# Side-chain substitutions in a minibinder against a recombinase zinc beta ribbon protein

The target was a recombinase zinc beta ribbon domain-containing protein from Bacillota, possibly represented here by a single domain.

Target sequence: MKCKECNSTEVIKINKPEHVRFQCKQGHTWVEEYVDKGGSHRRPKSYKIKVEDILFPSEKILYEKVLSEIAKNQNFFISSNPEKVINYLTEKCKFNQEEIYRLFKKITKFNNKVEK

Starting binder sequence: SDELDDLFDDDDDEFAAFLASTAGLSGAERTARFVELMARLAQENAPTLPRRLRSAGDDDEDSRRTIFIARILYNFALYARSRS

Co-folded model of the target and the binder:
Amino acid sequence: MKCKECNSTEVIKINKPEHVRFQCKQGHTWVEEYVDKGGSHRRPKSYKIKVEDILFPSEKILYEKVLSEIAKNQNFFISSNPEKVINYLTEKCKFNQEEIYRLFKKITKFNNKVEK
Amino acid sequence: SDELDDLFDDDDDEFAAFLASTAGLSGAERTARFVELMARLAQENAPTLPRRLRSAGDDDEDSRRTIFIARILYNFALYARSRS
């Protein structure tokens, strides 16, 4: 999937009842139609939005890596003070601070806005 | 559905301010300041964190995956409040 305005591959796809909505990381948005309205997209089984649906490809990669690290030792992440957790993610795992900050912020906003 | 647009509309340059304020600091000092930044993020969302933890207590795989990040942020918010 690629944005026709800027050619970015950092694009998300959201299935809405009325159409398929796309957005690239640069902020360009567009819609495409389902097959029953002459488009190429098939309707999904559910229109419920998951956190993975609002993550750009690069954010999704980091998200899965963070979840993988948490799965390795859940008690460490839940019980340790913030300095130890952040040191683990940024120093040991070498995750980028800005990407961690923006990923966590997006997930928090998702939980506030689209959890129903 | 329009609420999704807020997820991509981020005018807040707190991370840019963090980078500017930590230029020249040691790695340990920068990490301490980054922890403060993450704690502020958690505090800004504090009204919803306890509710998220309660509502996502089901065995749903998606709920379990995102609940750990919410729990981490909740602990950050508690830590920040205990230090102020």
């Amino acid at each position: 999937m690629k944005c026709k305005e800027c050619n970015s591959t950092e694009v998300i796809k959201i299935n809405k009842p009325e159409h398929v909505r796309f957005q690239c990381k640069q902020g360009h948005t567009w819609v495409e139609e389902y097959v029953d309205k002459g488009g190429s997209h098939r309707r999904p089984k559910s229109y419920k939005i998951k956190v993975e649906d609002i993550l750009f490809p690069s954010e999704k990669i980091l998200y899965e890596k963070v979840l993988s690290e948490i799965a390795k030792n859940q008690n460490f992440f839940i019980s340790s003070n913030p300095e130890k957790v952040i040191n683990y993610l940024t120093e040991k795992c070498k995750f980028n601070q800005e990407e961690i900050y923006r990923l966590f912020k997006k997930i928090t906003k998702f939980n506030n806005k689209v959890e129903k | 559905s329009d609420e999704l647009d807020d997820l991509f509309d981020d005018d807040d340059d707190e991370f840019a301010a963090f980078l500017a304020s930590t230029a020249g600091l040691s790695g340990a000092e920068r990490t301490a300041r980054f922890v403060e930044l993450m704690a502020r993020l958690a505090q800004e969302n504090a009204p919803t964190l306890p509710r998220r933890l309660r509502s996502a207590g089901d065995d749903d795989e998606d709920s379990r995956r995102t609940i750990f990040i919410a729990r981490i942020l909740y602990n950050f918010a508690l830590y920040a409040r205990s230090r102020s």

All structures and binding effects described here were predicted by a model, and experiments might show otherwise.

## Helix 2 and the end of helix 3

The first step introduced F18Y in helix 2 of the binder, where Phe18 only grazed target Gln97. Put simply, F18Y was predicted to make the binder stick to the target more tightly. Tyr18 lay against Gln97 and formed a hydrogen bond with it, while binder Thr31 gained contacts with target Glu83, Ile86 and Asn87. The added hydroxyl probably allowed the ring to engage a polar amide for which phenylalanine offered no hydrogen-bonding group. This variant became the baseline, the design against which the next substitutions were compared.

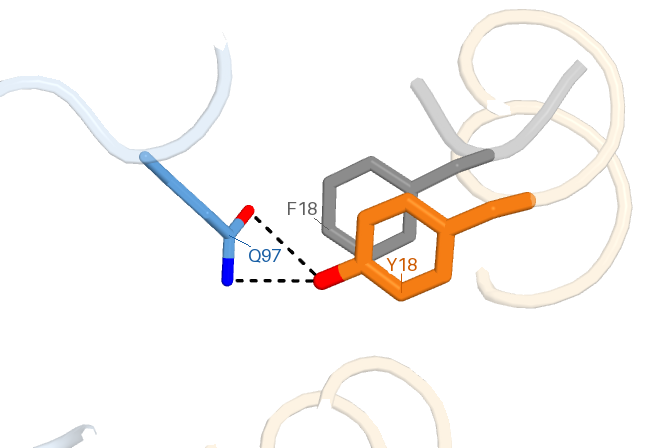
F18Y beside target Gln97, with the old side chain in gray, the new one in orange and the target residue in blue. The close-ups each come from a single predicted structure, whose polar contacts are dashed; the description keeps to bonds found in a majority of the models.

The second step made L53F in helix 3, where binder Leu53 had no stable contact with the target. The computed binding outcome, with the baseline as the point of comparison, was a wash. Phe53 also remained out of contact, so the larger ring apparently had nothing to act on. Leucine was retained.

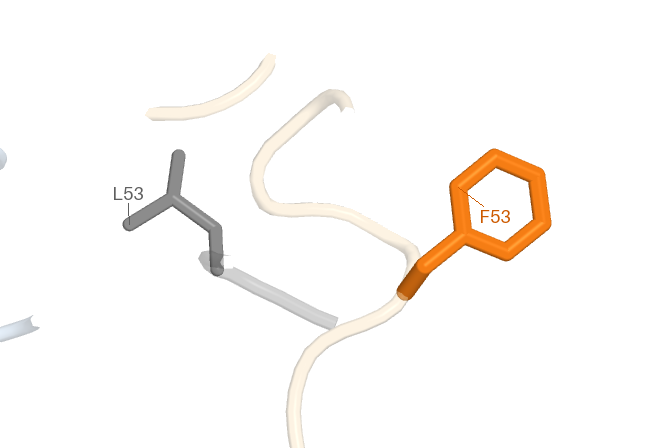
L53F, with the old binder superimposed on the new pose and no target residue near enough to draw.

Next came R52G, which removed a binder arginine resting against target Glu115. The modelled grip of this variant neither tightened nor loosened. Gly52 made no lasting contact, although a salt bridge appeared between binder Arg83 and target Glu83. The contact with Glu115 was either of little value or offset elsewhere, and the baseline was unchanged.

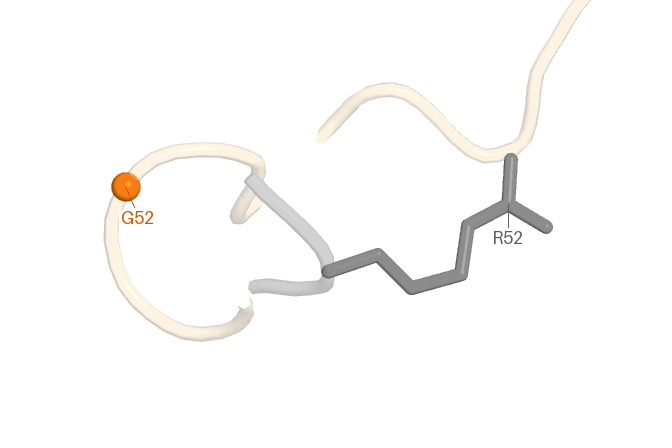
R52G, with the old binder overlaid on the new pose and no target residue within drawing range.

## Helix 4 and the surrounding contacts

The fourth step combined L4S in helix 1 with I72A in helix 4. Binder Leu4 had touched target Ile49, and binder Ile72 had lain against target Ile70 and Phe77. Once the pair was introduced, the predicted interaction weakened greatly. The binder shifted its pose, with Ser4 hydrogen bonding to target Lys16 and Ala72 meeting target Phe104 in place of the former partners. Shrinking hydrophobic side chains in separate helices probably deprived the binder of its seating, though the loss could not be assigned to either alone. Both were discarded.

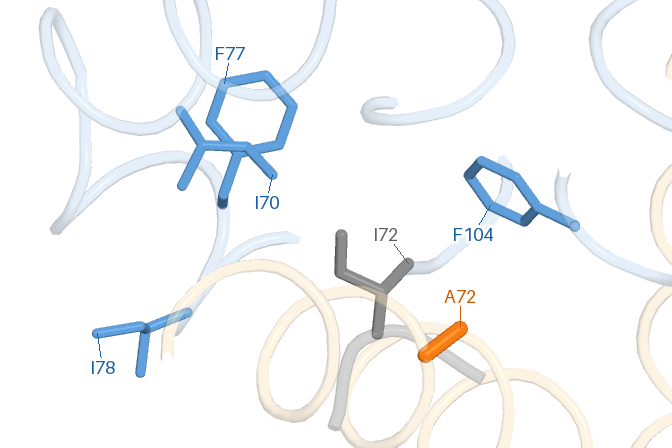
I72A among target Ile70, Phe77, Ile78 and Phe104.

The fifth step paired E3K with I69E. Binder Glu3 only brushed target Lys113, whereas binder Ile69 rested on target Phe104 and Ile107. In short, the pair was predicted to make the binder stick less tightly. Lys3 remained marginal, and Glu69 formed a hydrogen bond with target Tyr63 and still touched Ile107, but left Phe104. Placing a carboxylate among hydrophobic residues may have cost more than the hydrogen bond returned, although the charge reversal at position 3 could also have contributed. Neither substitution was kept.

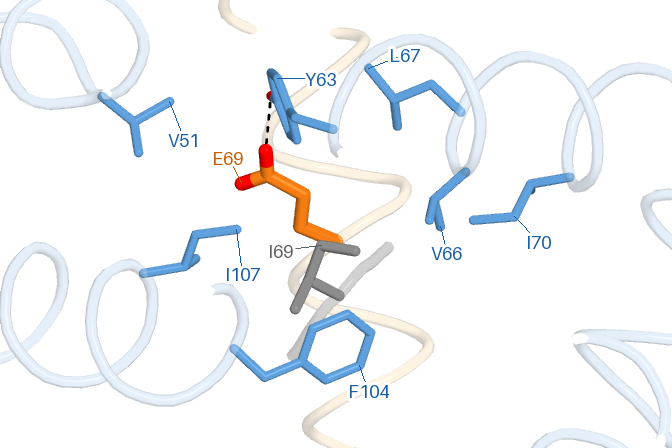
I69E surrounded by target Val51, Tyr63, Val66, Leu67, Ile70, Phe104 and Ile107.

The sixth step brought together F15Y and A32R. Binder Phe15 lay against target Gln97, Glu98 and Tyr101, and binder Ala32 scarcely reached target Glu83. Relative to the baseline, the predicted binding outcome was a gain. Tyr15 kept its contacts with Glu98 and Tyr101 and hydrogen bonded to Gln97, while Arg32 extended alongside Glu83. Binder Tyr18 no longer lay against Gln97 but preserved its hydrogen bond. Another hydroxyl near the amide and a positive side chain near the glutamate were both plausible benefits, and this step could not separate them. Both joined F18Y in the new baseline.

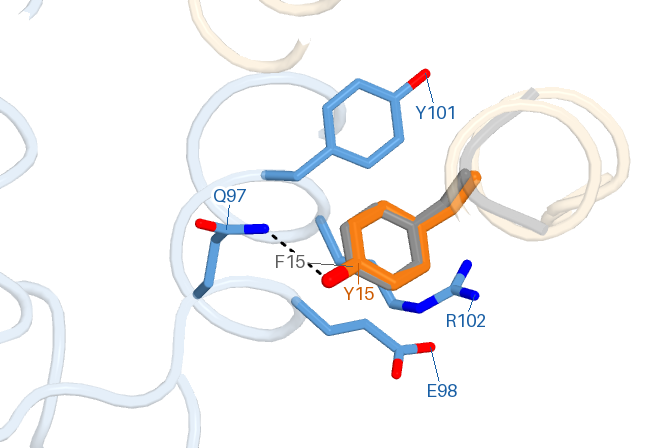
F15Y beside target Gln97, Glu98, Tyr101 and Arg102.

The seventh step tested T48G with F68L. Binder Thr48 touched target Glu115, and binder Phe68 spanned target Ile70, Gln74 and Ile78. The computed grip of the variant on the target was essentially unchanged. Gly48 lost its contact and Leu68 reached only Gln74, while binder Arg65 gained a salt bridge with target Glu64. The lost contacts may have been peripheral or compensated, and the baseline stood.

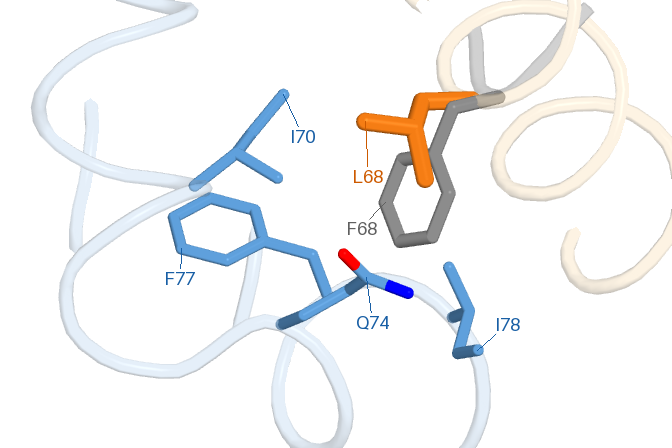
F68L near target Ile70, Gln74, Phe77 and Ile78.

The eighth step applied F68L alone, replacing the same ring over target Ile70, Gln74 and Ile78. With this substitution in place, the modelled interaction persisted at about the same strength. Leu68 again touched only Gln74, and the salt bridge from binder Arg65 to target Glu64 reappeared. The result suggested that an aromatic ring was dispensable here and that T48G had concealed no large effect. Phe68 nevertheless stayed, since leucine offered no advantage.

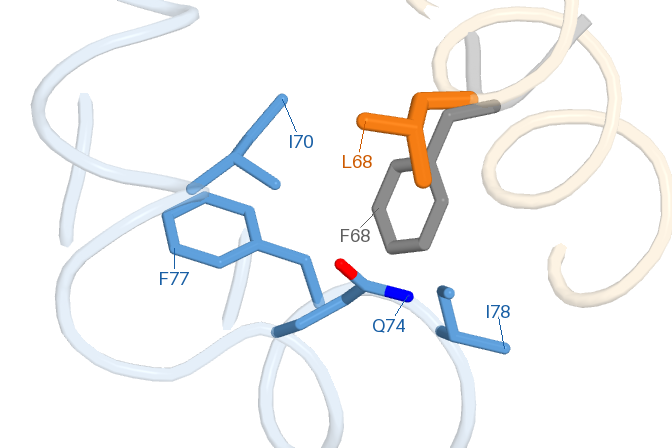
F68L as a single substitution, with target Ile70, Gln74, Phe77 and Ile78.

## Around target Ile86, Phe104 and Ile107

The ninth step combined Y18N and M38L. Binder Tyr18 was hydrogen bonded to target Gln97, and binder Met38 lay against target Tyr101 and Phe104. Put simply, the model had this variant holding the target less tightly. Asn18 made no persistent contact, whereas Leu38 kept the partners of methionine and added target Ile86. Asparagine, though polar, was probably too short to reach Gln97, a reading consistent with the first step. A cost from the branched leucine could not be excluded, and both substitutions were dropped.

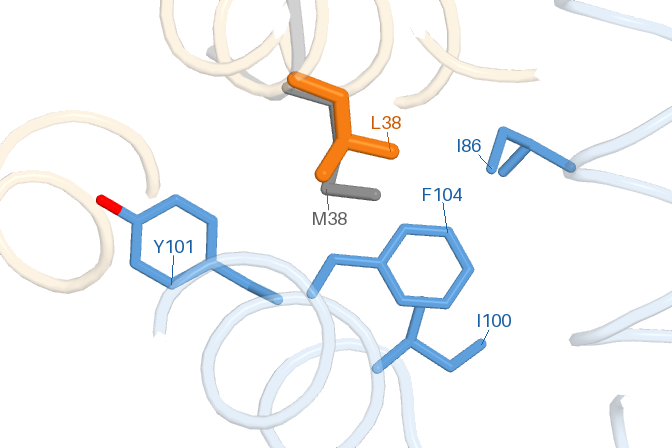
M38L among target Ile86, Ile100, Tyr101 and Phe104.

The tenth step made R71Q and L73I in helix 4, where binder Arg71 leaned on target Ile78 and binder Leu73 on target Phe104. Against the baseline, the computed binding outcome was a loss. Gln71 fell out of contact, Ile73 only skimmed target Thr108, and binder Thr66 lost its contact with target Ile107 and a hydrogen bond to target Asn111. The shorter glutamine and the branching of isoleucine close to the backbone may each have reduced reach. Their effects were not separated, and neither was carried forward.

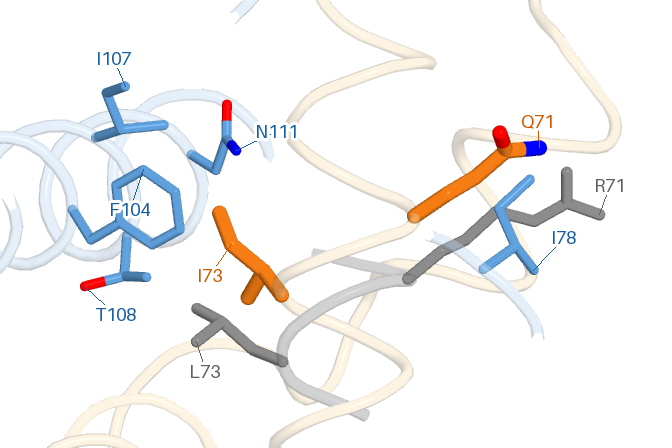
L73I and R71Q with target Ile78, Phe104, Ile107, Thr108 and Asn111.

The eleventh step joined T66M to F68L. Binder Thr66 touched target Val51 and Ile107 and hydrogen bonded to target Asn111, while binder Phe68 covered target Ile70, Gln74 and Ile78. The predicted grip of the variant neither tightened nor loosened. Met66 gave up the hydrogen bonding but lay against target Val51, Tyr63, Ile107 and Asn111, and Leu68 behaved as before. Because F68L alone had been neutral, broader nonpolar contact at position 66 seemed roughly to balance the polar contact lost. The baseline was retained.

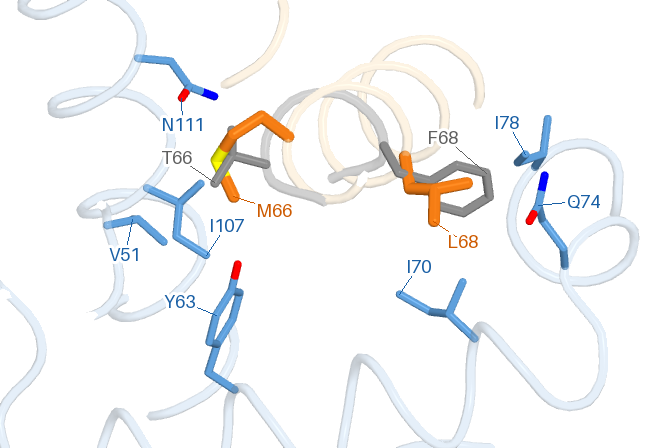
T66M and F68L with target Val51, Tyr63, Ile70, Gln74, Ile78, Ile107 and Asn111.

The twelfth step introduced F76T, at a binder phenylalanine that covered target Pro82, Val85 and Ile86. Once threonine was in place, the computed interaction weakened. Thr76 reached only Pro82, and a new hydrogen bond between binder Asn45 and target Asn112 did not make up the difference. As the sole substitution, F76T gave direct evidence that this position mattered, most likely because a small polar residue could not cover the hydrophobic patch. Phe76 was kept.

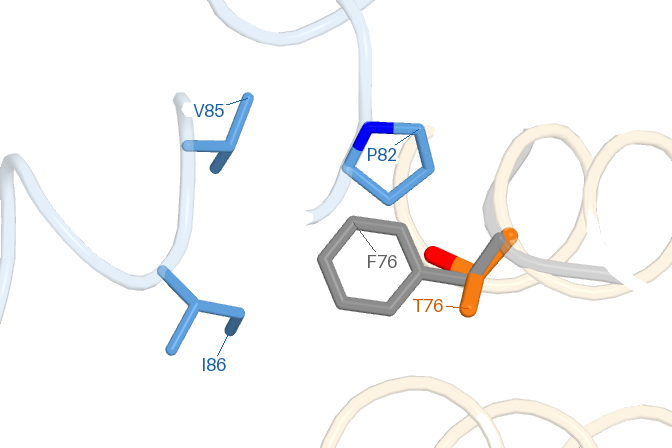
F76T facing target Pro82, Val85 and Ile86.

The thirteenth step paired V35K with I69L. Binder Val35 sat against target Pro82 and Glu83, and binder Ile69 against target Phe104 and Ile107. Stated plainly, the pair was predicted to make the binder stick far less tightly. Leu69 preserved the contacts of isoleucine and added target Tyr63. Lys35 touched Glu83 but not Pro82, and neighbouring binder residues Thr31 and Arg32 lost their hold on Glu83, with Thr31 also leaving target Ile86. The long, charged lysine may have disturbed this part of helix 3, but a poor fit of leucine remained possible. Both were set aside.

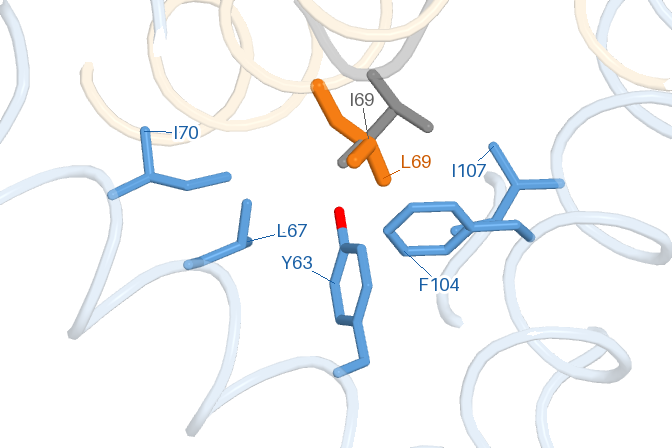
I69L among target Tyr63, Leu67, Ile70, Phe104 and Ile107.

## Charged positions and their neighbours

The fourteenth step made D62E in helix 4, where binder Asp62 touched target Lys50 and hydrogen bonded to the backbone of target Val51. Compared with the baseline, the modelled binding outcome was a wash. Glu62 maintained these interactions and also rested against Val51. The site appeared to accommodate either length of acidic side chain, and aspartate remained.

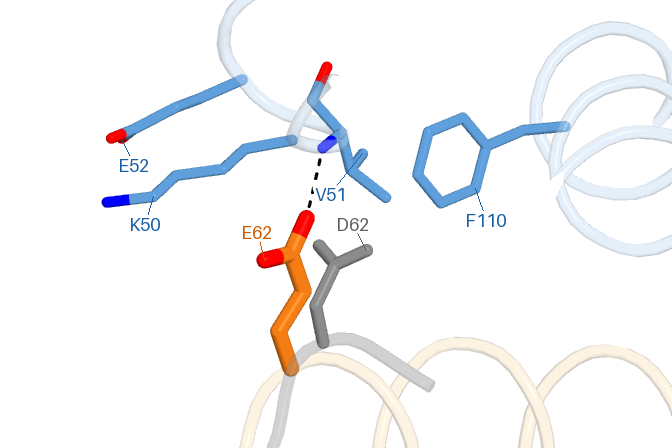
D62E near target Lys50, Val51, Glu52 and Phe110.

The fifteenth step made the converse exchange, E14D, at a binder glutamate in helix 2 that was hydrogen bonded to target Tyr101. The predicted grip on the target stayed much as it was. Asp14 kept the hydrogen bond, lay against Tyr101 and added a salt bridge with target Lys105. The added contacts did not register in the outcome, perhaps because salt bridges near solvent often contribute little. Glu14 was retained.

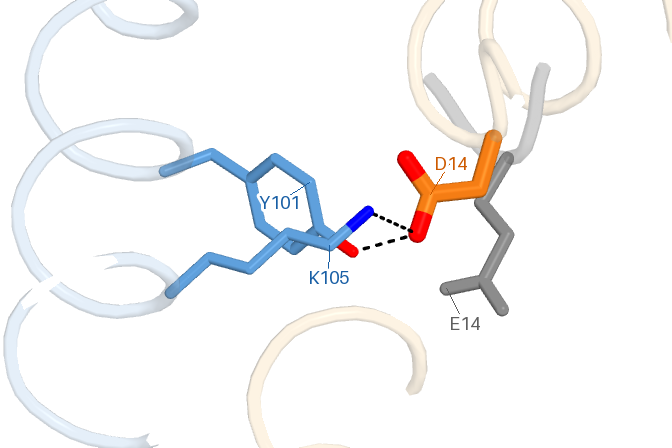
E14D beside target Tyr101 and Lys105.

The sixteenth step combined R52E and I69A. In this baseline, binder Arg52 hydrogen bonded to the backbone of target Asn111, and binder Ile69 lay against target Phe104 and Ile107. Once both were introduced, the computed interaction weakened sharply. Neither new residue held a stable contact, and binder Thr66 also lost target Ile107. Since removing Arg52 had been tolerated in an earlier baseline, the loss of hydrophobic bulk at position 69 was the likelier cause. Glutamate was not equivalent to glycine, however, and its charge might have been unfavorable near target Glu115. The pair was rejected.

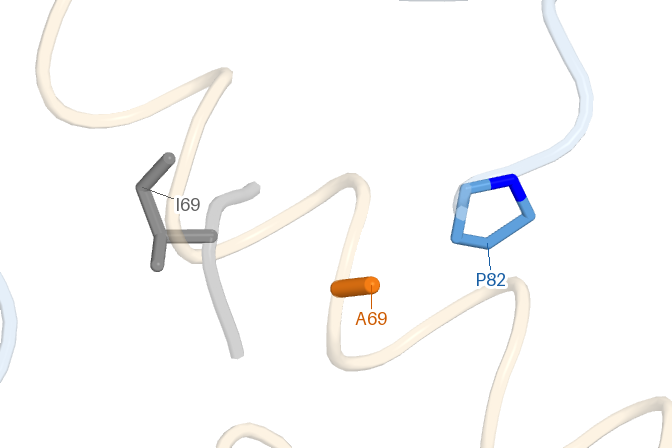
I69A, with the old binder superimposed on the new pose and target Pro82 drawn.

## The complex and the preferences of the target

The best design was the baseline established in the sixth step. It carried F15Y, F18Y and A32R and was predicted to bind more tightly than the starting design.

Final binder sequence: SDELDDLFDDDDDEYAAYLASTAGLSGAERTRRFVELMARLAQENAPTLPRRLRSAGDDDEDSRRTIFIARILYNFALYARSRS

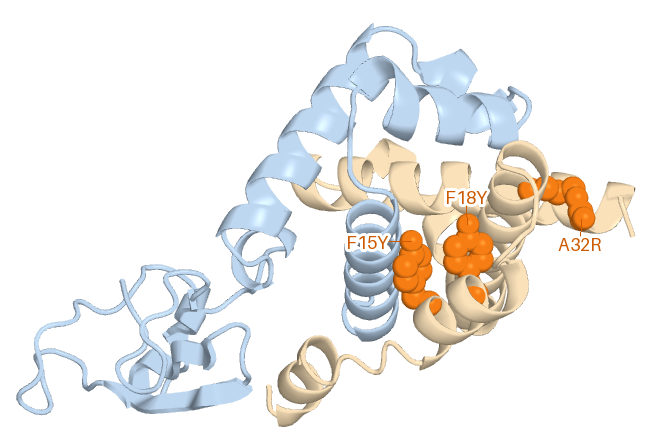
The whole final complex, with the target in pale blue, the binder in pale orange and the side chains that differ from the start as orange spheres.

The predictions favored a hydrophobic centre bordered by polar groups long enough to reach their partners. The clearest single-substitution evidence supported tyrosine at binder position 18, directed at target Gln97, and a large nonpolar residue at position 76, over target Pro82, Val85 and Ile86. Tyr15 near target Gln97 and Arg32 near target Glu83 were favored as a pair.

Paired substitutions gave less direct support for keeping binder Ile69 and Leu73 against target Phe104, Ile72 against target Ile70 and Phe77, Val35 against target Pro82, Arg71 against target Ile78 and Leu4 against target Ile49. Every variant altered at position 69 was predicted to bind more weakly, even the one with leucine, although each carried another substitution. Binder Leu7, Phe8, Phe34, Leu37 and Leu41 also supplied hydrophobic contact but were never varied.

Binder positions 14, 48, 53, 62, 66 and 68 tolerated the substitutions tried, as did position 52 with glycine, and extra contacts at positions 14 and 62 brought no predicted benefit. Overall, the predictions argued against shrinking the central hydrophobic side chains, placing charges against nonpolar target surface, or shortening the residue that reached target Gln97 from position 18.